Client: My target is a GYD domain-containing protein from Burkholderiaceae: MPEFILMTRLSPEALRSPVNAEAHEERALERIARACPGVEWKHSYAMLGQYDFLDIFSAPDLQTAMRVSALMRTLGRAHSEVWPAIPRKDFHTIIAAMS

The starting nanobody is: EVQLVESGGGLVQPGGSLRLSCAASGFFFSYYFMHWVRQAPGKGLEWIGRIDGSGDTDYAPSLKSLVTISRDNSKNTLYLQMNSLRAEDTATYYCVRTPPIGLFGFVEHWGQGTTVTVSS

Predicted structure:
């Protein structure tokens, strides 16, 4: 399946809204799971720099990845982007086929 | 209500093998990362490894040849297979759930643990 990178940056409000954080998180994940069938989450990293988190997932198609992106943006309190990605070894295969 | 219940611990002889189970309920199991962590008596916590929703694993380097983590998403169950057990593997073993998305990443859920004793 194609892979995608989800990058997020927390807003200050997200850090200050802890009272029902666990229940909020589970509801958000449940929404994503229902709307985005076939998504598999691979890795999650905290980052230094412009974005706070990098999460790697696979999805069956671009429409599903776009749905993940749209849902993440509707959750509020964070800026997010989704980037398509391929393994570096697959990039070499593409370059080899150009010859 | 998130629940993680470990089982399969007990007394085992050195050189033996043991498989631990963790029954999960109350959440969308296949979406979450799962880990095994252990604590030997009087020692700190030691991370054993993790498994993602698709079954890909990562292990502590010192344990990589001795353990295997697996999951059955249809049964909501996480497993730890341990081989060639030694006295230093005596510990309480915990299964741990972590969120797959960093934005949600401050909440860990722990089971109660199951105790493994390796003794002659």
């Amino acid at each position: 399946m194609p892979e995608f990178i989800l990058m997020t940056r927390l807003s200050p409000e997200a850090l200050r809204s802890p009272v029902n954080a666990e229940a909020h998180e589970e509801r958000a994940l449940e929404r994503i799971a229902r709307a985005c069938p076939g998504v598999e989450w691979k890795h999650s990293y905290a980052m230094l720099g412009q974005y706070d988190f990098l999460d790697i997932f696979s999805a069956p198609d671009l429409q599903t990845a776009m749905r993940v992106s749209a849902l993440m943006r509707t959750l509020g309190r964070a800026h997010s982007e989704v980037w398509p990605a391929i393994p570096r070894k697959d990039f070499h295969t593409i370059i080899a086929a150009m010859s | 209500e998130v629940q993680l219940v470990e089982s399969g611990g007990g007394l085992v002889q050195p050189g033996g093998s043991l498989r631990l189970s963790c029954a999960a309920s109350g959440f969308f199991f296949s979406y979450y990362f799962m880990h095994w962590v252990r604590q030997a008596p009087g020692k700190g916590l030691e991370w054993i490894g993790r498994i993602d929703g698709s079954g890909d694993t990562d292990y502590a380097p010192s344990l990589k040849s001795l353990v295997t983590i697996s999951r059955d998403n249809s049964k909501n169950t996480l497993y730890l297979q341990m081989n060639s057990l030694r006295a230093e593997d005596t510990a309480t073993y915990y299964c741990v759930r972590t969120p797959p998305i960093g934005l949600f990443g401050f909440v860990e859920h722990w089971g109660q643990g199951t105790t493994v004793t390796v003794s002659s």

How does it sit?

Consultant: All structures and binding effects here are computed rather than measured, and numbering is sequential along each chain. The binder's CDR3 lays Pro100 and Ile101 against target Leu29 and Trp41, and Phe104 against helical residues. In CDR1, Phe33 covers the target strand from Trp41 to Ser44, while CDR2 surrounds target Lys42 with polar groups.

Client: What does L103A do in CDR3?

Consultant: It is predicted to be advantageous and becomes the template, the design that subsequent mutations build on. Leucine touches target Ala78; alanine meets Thr8 instead, and binder Phe104 gains target Met72. A smaller side chain may let the loop settle better.

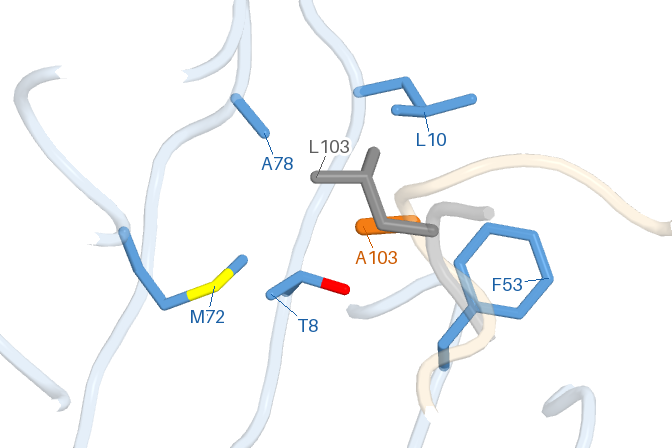
L103A, with the old side chain gray, the new one orange, and target residues including Thr8, Met72 and Ala78 blue. Only one of the repeated predictions is pictured each time, with dashes for its possible hydrogen bonds; the text counts only contacts that most of the models share.

Client: And Y31W in CDR1?

Consultant: It is predicted to be tolerated, leaving the template unchanged. Tryptophan keeps target Ile32, Ala33 and Trp41 and adds Val39, including a hydrogen bond to its backbone. Binder His109 loses packing against target Glu22, possibly offsetting that gain.

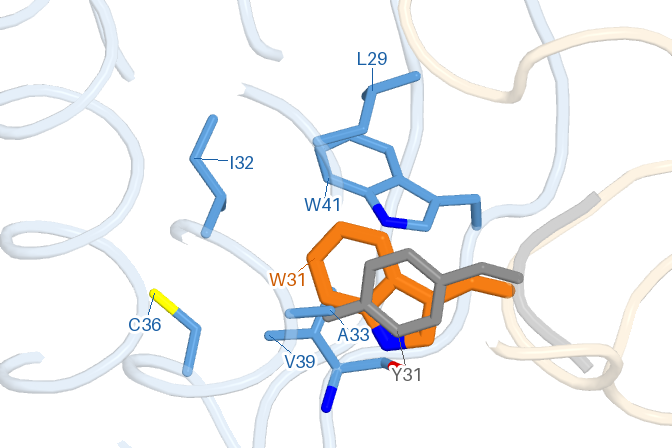
Y31W beside target Ile32, Ala33, Val39 and Trp41.

Client: What about P100E in CDR3?

Consultant: The prediction is severely damaging, with no reliable placement of the binder. Proline rests on target Leu29 and Trp41; glutamate probably both loosens the loop and brings charge to a hydrophobic patch.

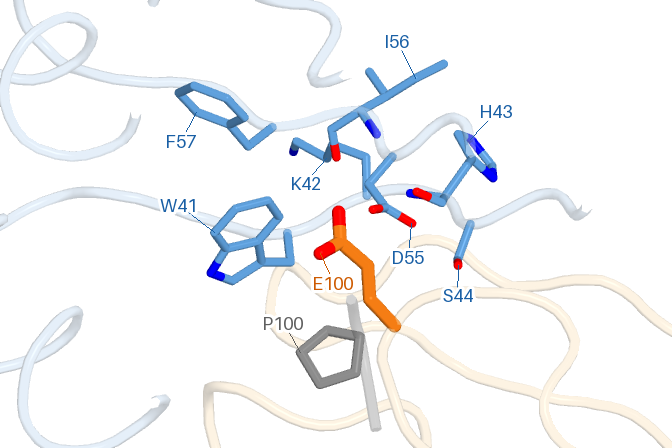
P100E laid onto the earlier pose, near target Trp41, Ser44 and Asp55.

Client: Suppose Y31W comes with F104Y?

Consultant: Together they are predicted to be tolerated, and neither is kept. Both rings retain their predecessors' partners, with Trp31 adding target Val39 and Tyr104 adding target Arg77. Extra contacts need not improve a design.

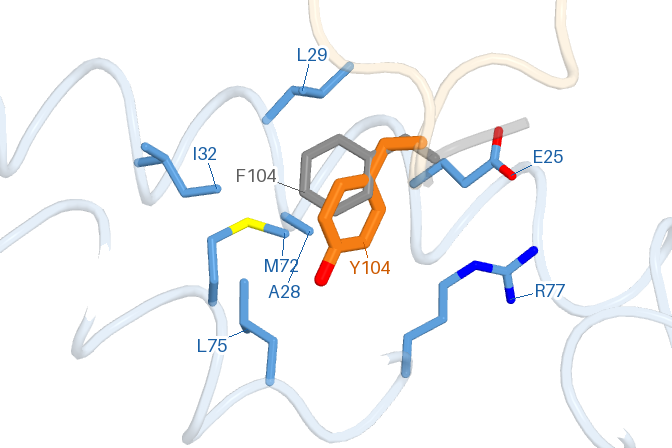
F104Y among target Glu25, Leu29, Met72, Leu75 and Arg77.

Client: How about F33E with I101L?

Consultant: This round is predicted to be very damaging. The template has Phe33 on the target's Trp41 strand and Ile101 against target Leu29 and Trp41, but the variant has no trustworthy pose. Lost hydrophobic packing is plausible, though this pair alone cannot assign blame.

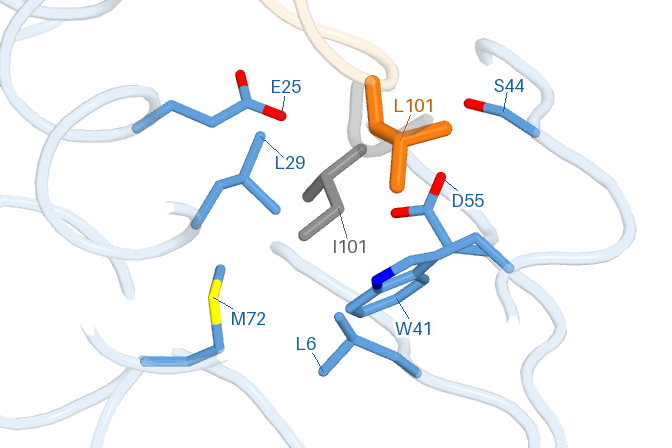
I101L near target Leu29, Trp41 and Asp55.

Client: And A103S with H109Y, both in CDR3?

Consultant: They are predicted to be strongly damaging. Beforehand, Ala103 touches target Thr8 and His109 hydrogen-bonds to target Glu22. Afterward the binder's position is uncertain, so contacts cannot explain the loss or separate the mutations.

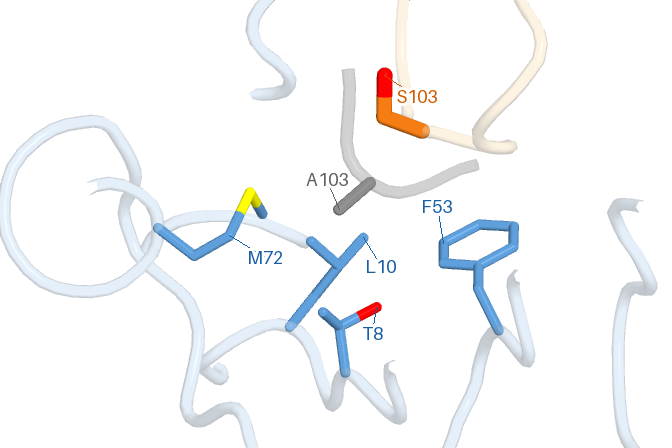
A103S laid onto the earlier pose, near target Thr8, Leu10 and Phe53.

Client: What does D52N do in CDR2?

Consultant: It is predicted to be advantageous and joins the template. Like aspartate, asparagine leans on target Lys42, but it also hydrogen-bonds to that residue's backbone, perhaps because its amide can donate a hydrogen. Binder Tyr31 and Ile101 gain target Val39 and Met72, respectively.

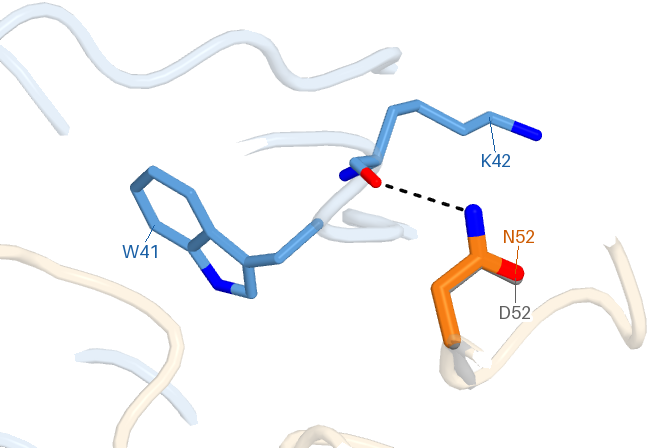
D52N beside target Trp41 and Lys42.

Client: And G105K in CDR3?

Consultant: Lysine is predicted to be tolerated and is not carried forward. Glycine has no steady partner, whereas Lys105 bonds through its backbone to target Glu25. Binder Phe28 also reaches target Arg34, and binder Gly102 bonds to target Ser44, without net benefit.

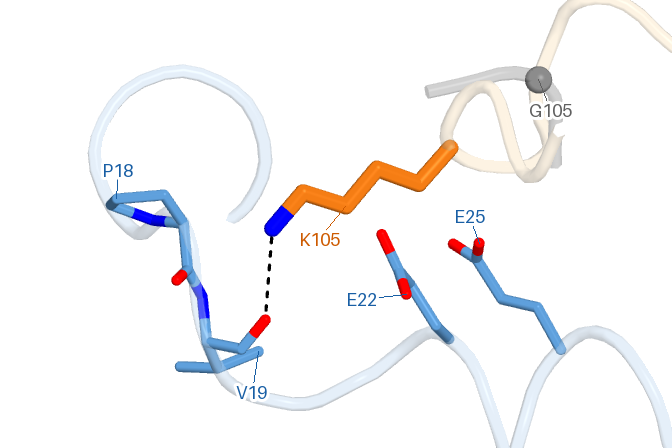
G105K near target Pro18, Glu22 and Glu25.

Client: What happens with F33K?

Consultant: That mutation is predicted to be highly damaging. Phenylalanine spans target Trp41 through Ser44, while lysine only grazes Ser44. The strand seems to need a broad nonpolar face, and positive charge near target Lys42 may add a penalty.

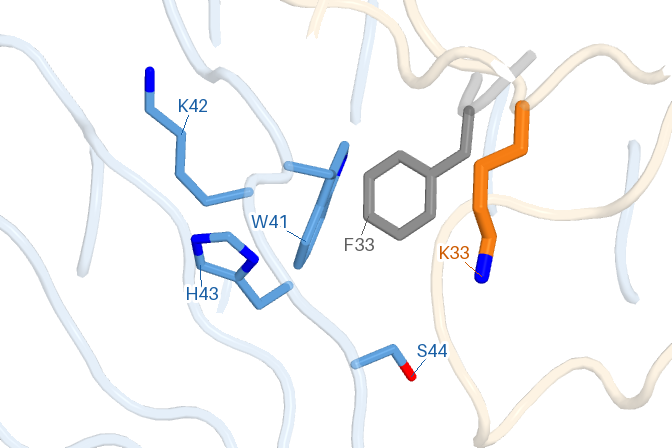
F33K beside target Trp41, Lys42, His43 and Ser44.

Client: And N52L?

Consultant: It is predicted to be damaging. Leucine's side chain cannot make asparagine's hydrogen bond to the target Lys42 backbone and merely brushes Lys42 and His43. Binder Phe33 loses that lysine too, although binder Phe28 gains target Arg34.

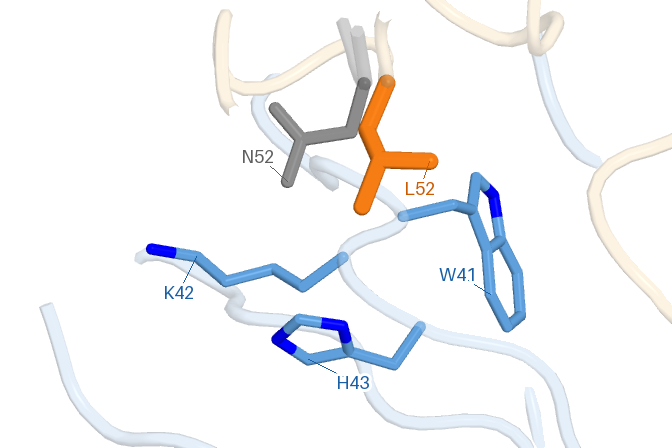
N52L near target Trp41, Lys42 and His43.

Client: How does Y31D fare?

Consultant: Aspartate is predicted to be severely damaging, and no dependable pose emerges. Tyrosine lies against target Ile32, Ala33, Val39 and Trp41. Since tryptophan also serves, this nonpolar patch probably prefers a ring to a short, charged group.

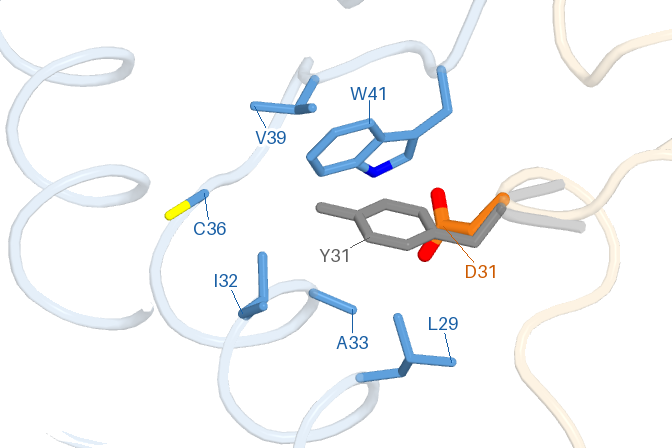
Y31D laid onto the earlier pose, near target Ile32, Ala33, Val39 and Trp41.

Client: What about F28T in CDR1, together with N52D?

Consultant: The pair is predicted to be advantageous, and both enter the template. Binder position 28 trades packing on target Glu30 and Ala33 for side-chain and backbone hydrogen bonds to Glu26. The restored Asp52 forms a salt bridge with target Lys42, replacing the backbone bond. Binder Tyr31 shifts from target Ile32, Val39 and Trp41 toward Glu26, Leu29 and Glu30 on the helix.

Only F28T distinguishes this design from the template after L103A, which suggests threonine drives the gain by suiting the acidic helix.

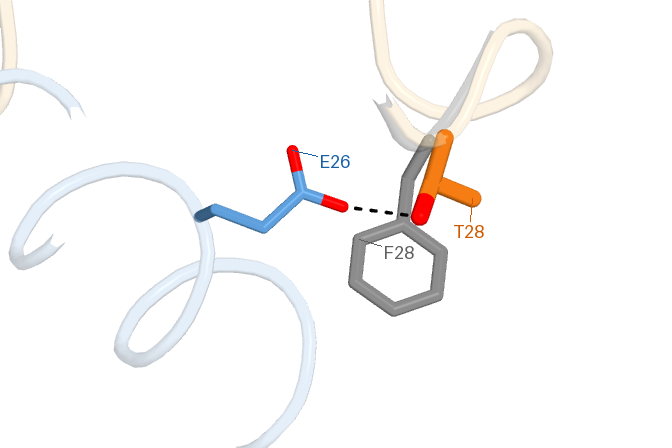
F28T beside target Glu26, with the old binder laid onto the new pose.

Client: And F104N with H109K?

Consultant: That combination is predicted to be very damaging, leaving no credible arrangement. In the template, Phe104 contacts target Glu25, Ala28, Ile32, Met72 and Leu75, and binder His109 bonds to target Glu22. Asparagine would probably fill that largely hydrophobic site poorly, but neither mutation is isolated.

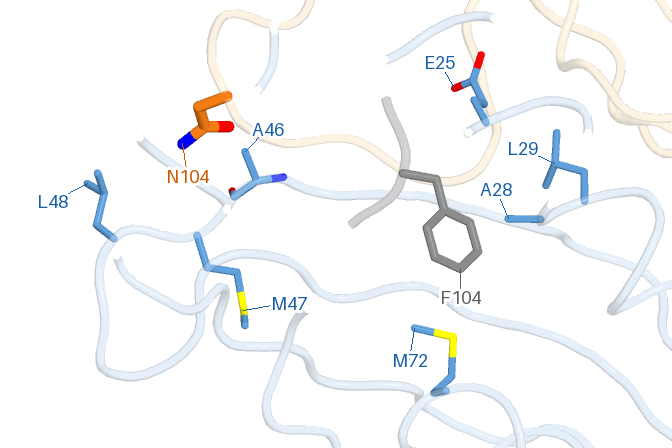
F104N laid onto the earlier pose, near target Glu25, Ala28, Leu29 and Met72.

Client: What does D52G do?

Consultant: Glycine is predicted to be damaging. The salt bridge to target Lys42 disappears, and binder Ser54 and Asp56 lose their bonds to the same lysine, so Asp52 may organize the cluster. Binder Arg97 also loses its bridge to target Glu25.

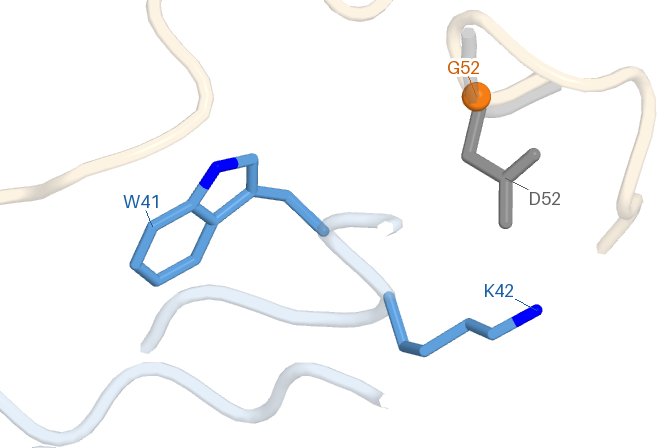
D52G near target Trp41 and Lys42.

Client: And R50Q, also in CDR2?

Consultant: The predicted effect is damaging. Arginine hydrogen-bonds to target His43 and the Lys42 backbone, while glutamine hardly meets either, probably because it is too short.

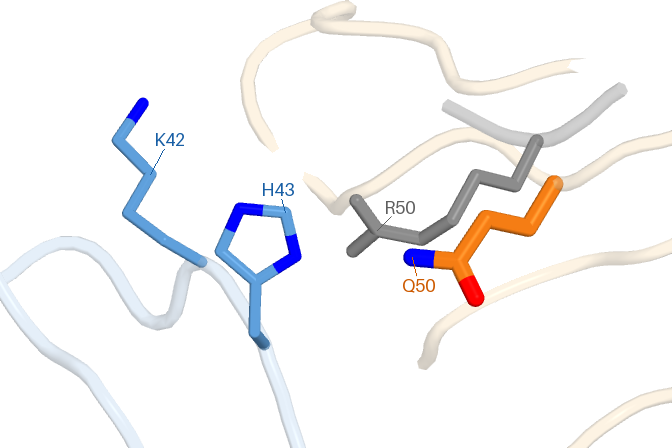
R50Q beside target Lys42 and His43.

Client: How about S54I with F104V?

Consultant: This round is predicted to be damaging. Isoleucine still touches target Glu40 but forfeits serine's hydrogen bonds to Glu40 and Lys42. Valine gains target Leu29 while losing Ile32 and Leu75. Either the missing hydroxyl or the smaller hydrophobic group could be responsible.

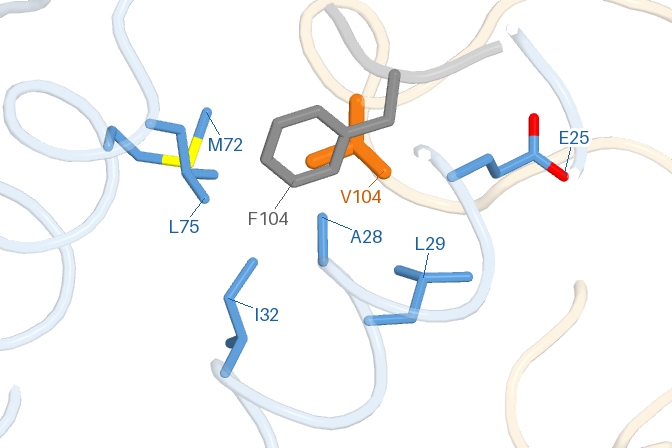
F104V among target Ala28, Leu29, Ile32, Met72 and Leu75.

Client: What about I101F?

Consultant: It is predicted to be strongly damaging. Phenylalanine keeps target Leu29 and Trp41 and adds Ile32, Asp55 and Met72, so the contacts alone do not explain the result. The bulkier ring may crowd the interface.

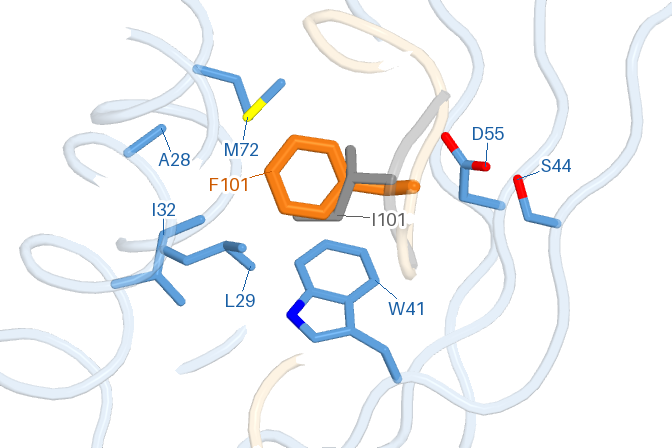
I101F among target Leu29, Ile32, Trp41, Asp55 and Met72.

Client: And I101L alone?

Consultant: Leucine is predicted to be tolerated, and the template stays. It matches isoleucine's size and keeps target Leu29 and Trp41. Binder Ala103 gains a backbone bond to target Arg77, while binder Arg97 loses its bridge to target Glu25. This points toward F33E as the problem in the earlier pair, although the template differs.

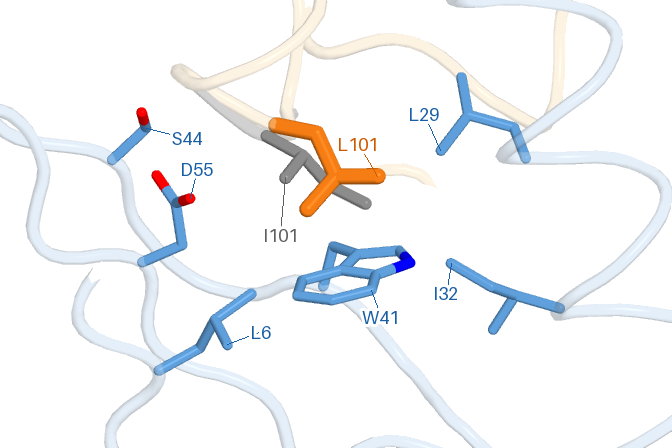
I101L beside target Leu29, Ile32 and Trp41.

Client: What happens with Y31H and D52P?

Consultant: Jointly they are predicted to be damaging. Histidine keeps target Leu29, Glu30 and Ala33 but loses Glu26, as do the hydrogen bonds from binder Thr28 and Tyr32. Proline gives up the bridge to target Lys42 and only skims Trp41. Both regions suffer, so the cost cannot be divided.

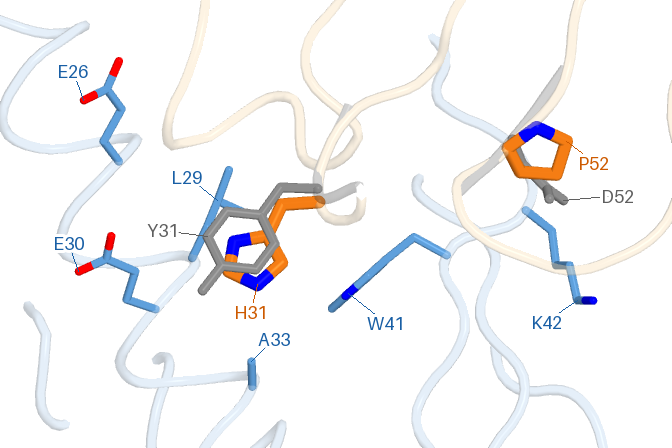
Y31H and D52P near target Glu26, Leu29, Trp41 and Lys42.

Client: Which design comes out best overall?

Consultant: The one carrying F28T and L103A, with position 52 back at aspartate. Its predicted binding is far better than the start's, with moderate confidence in the modelled interface.

Its sequence is: EVQLVESGGGLVQPGGSLRLSCAASGFTFSYYFMHWVRQAPGKGLEWIGRIDGSGDTDYAPSLKSLVTISRDNSKNTLYLQMNSLRAEDTATYYCVRTPPIGAFGFVEHWGQGTTVTVSS

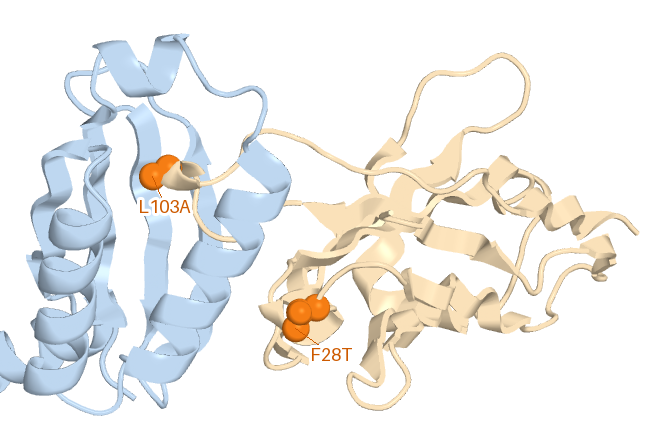
The final complex, with the target pale blue, the binder pale orange, and the F28T and L103A side chains as orange spheres.

Client: So what does this target want from a binder?

Consultant: The predictions favor a closely fitted hydrophobic center. On the binder, that means Phe33 over the strand, Pro100, isoleucine or leucine at 101, a small alanine at 103, and large aromatic rings at 31 and 104.

Around it, they favor polar partners: Thr28 for target Glu26, Arg97 and His109 for the target's helical glutamates, and Arg50, Ser54, Asp56 and aspartate or asparagine at 52 around target Lys42.

They argue against charge in place of binder Tyr31, Phe33 or Pro100, phenylalanine at 101, and shortening Arg50 or removing the polar group at 52. Fit appears to matter more than added contacts.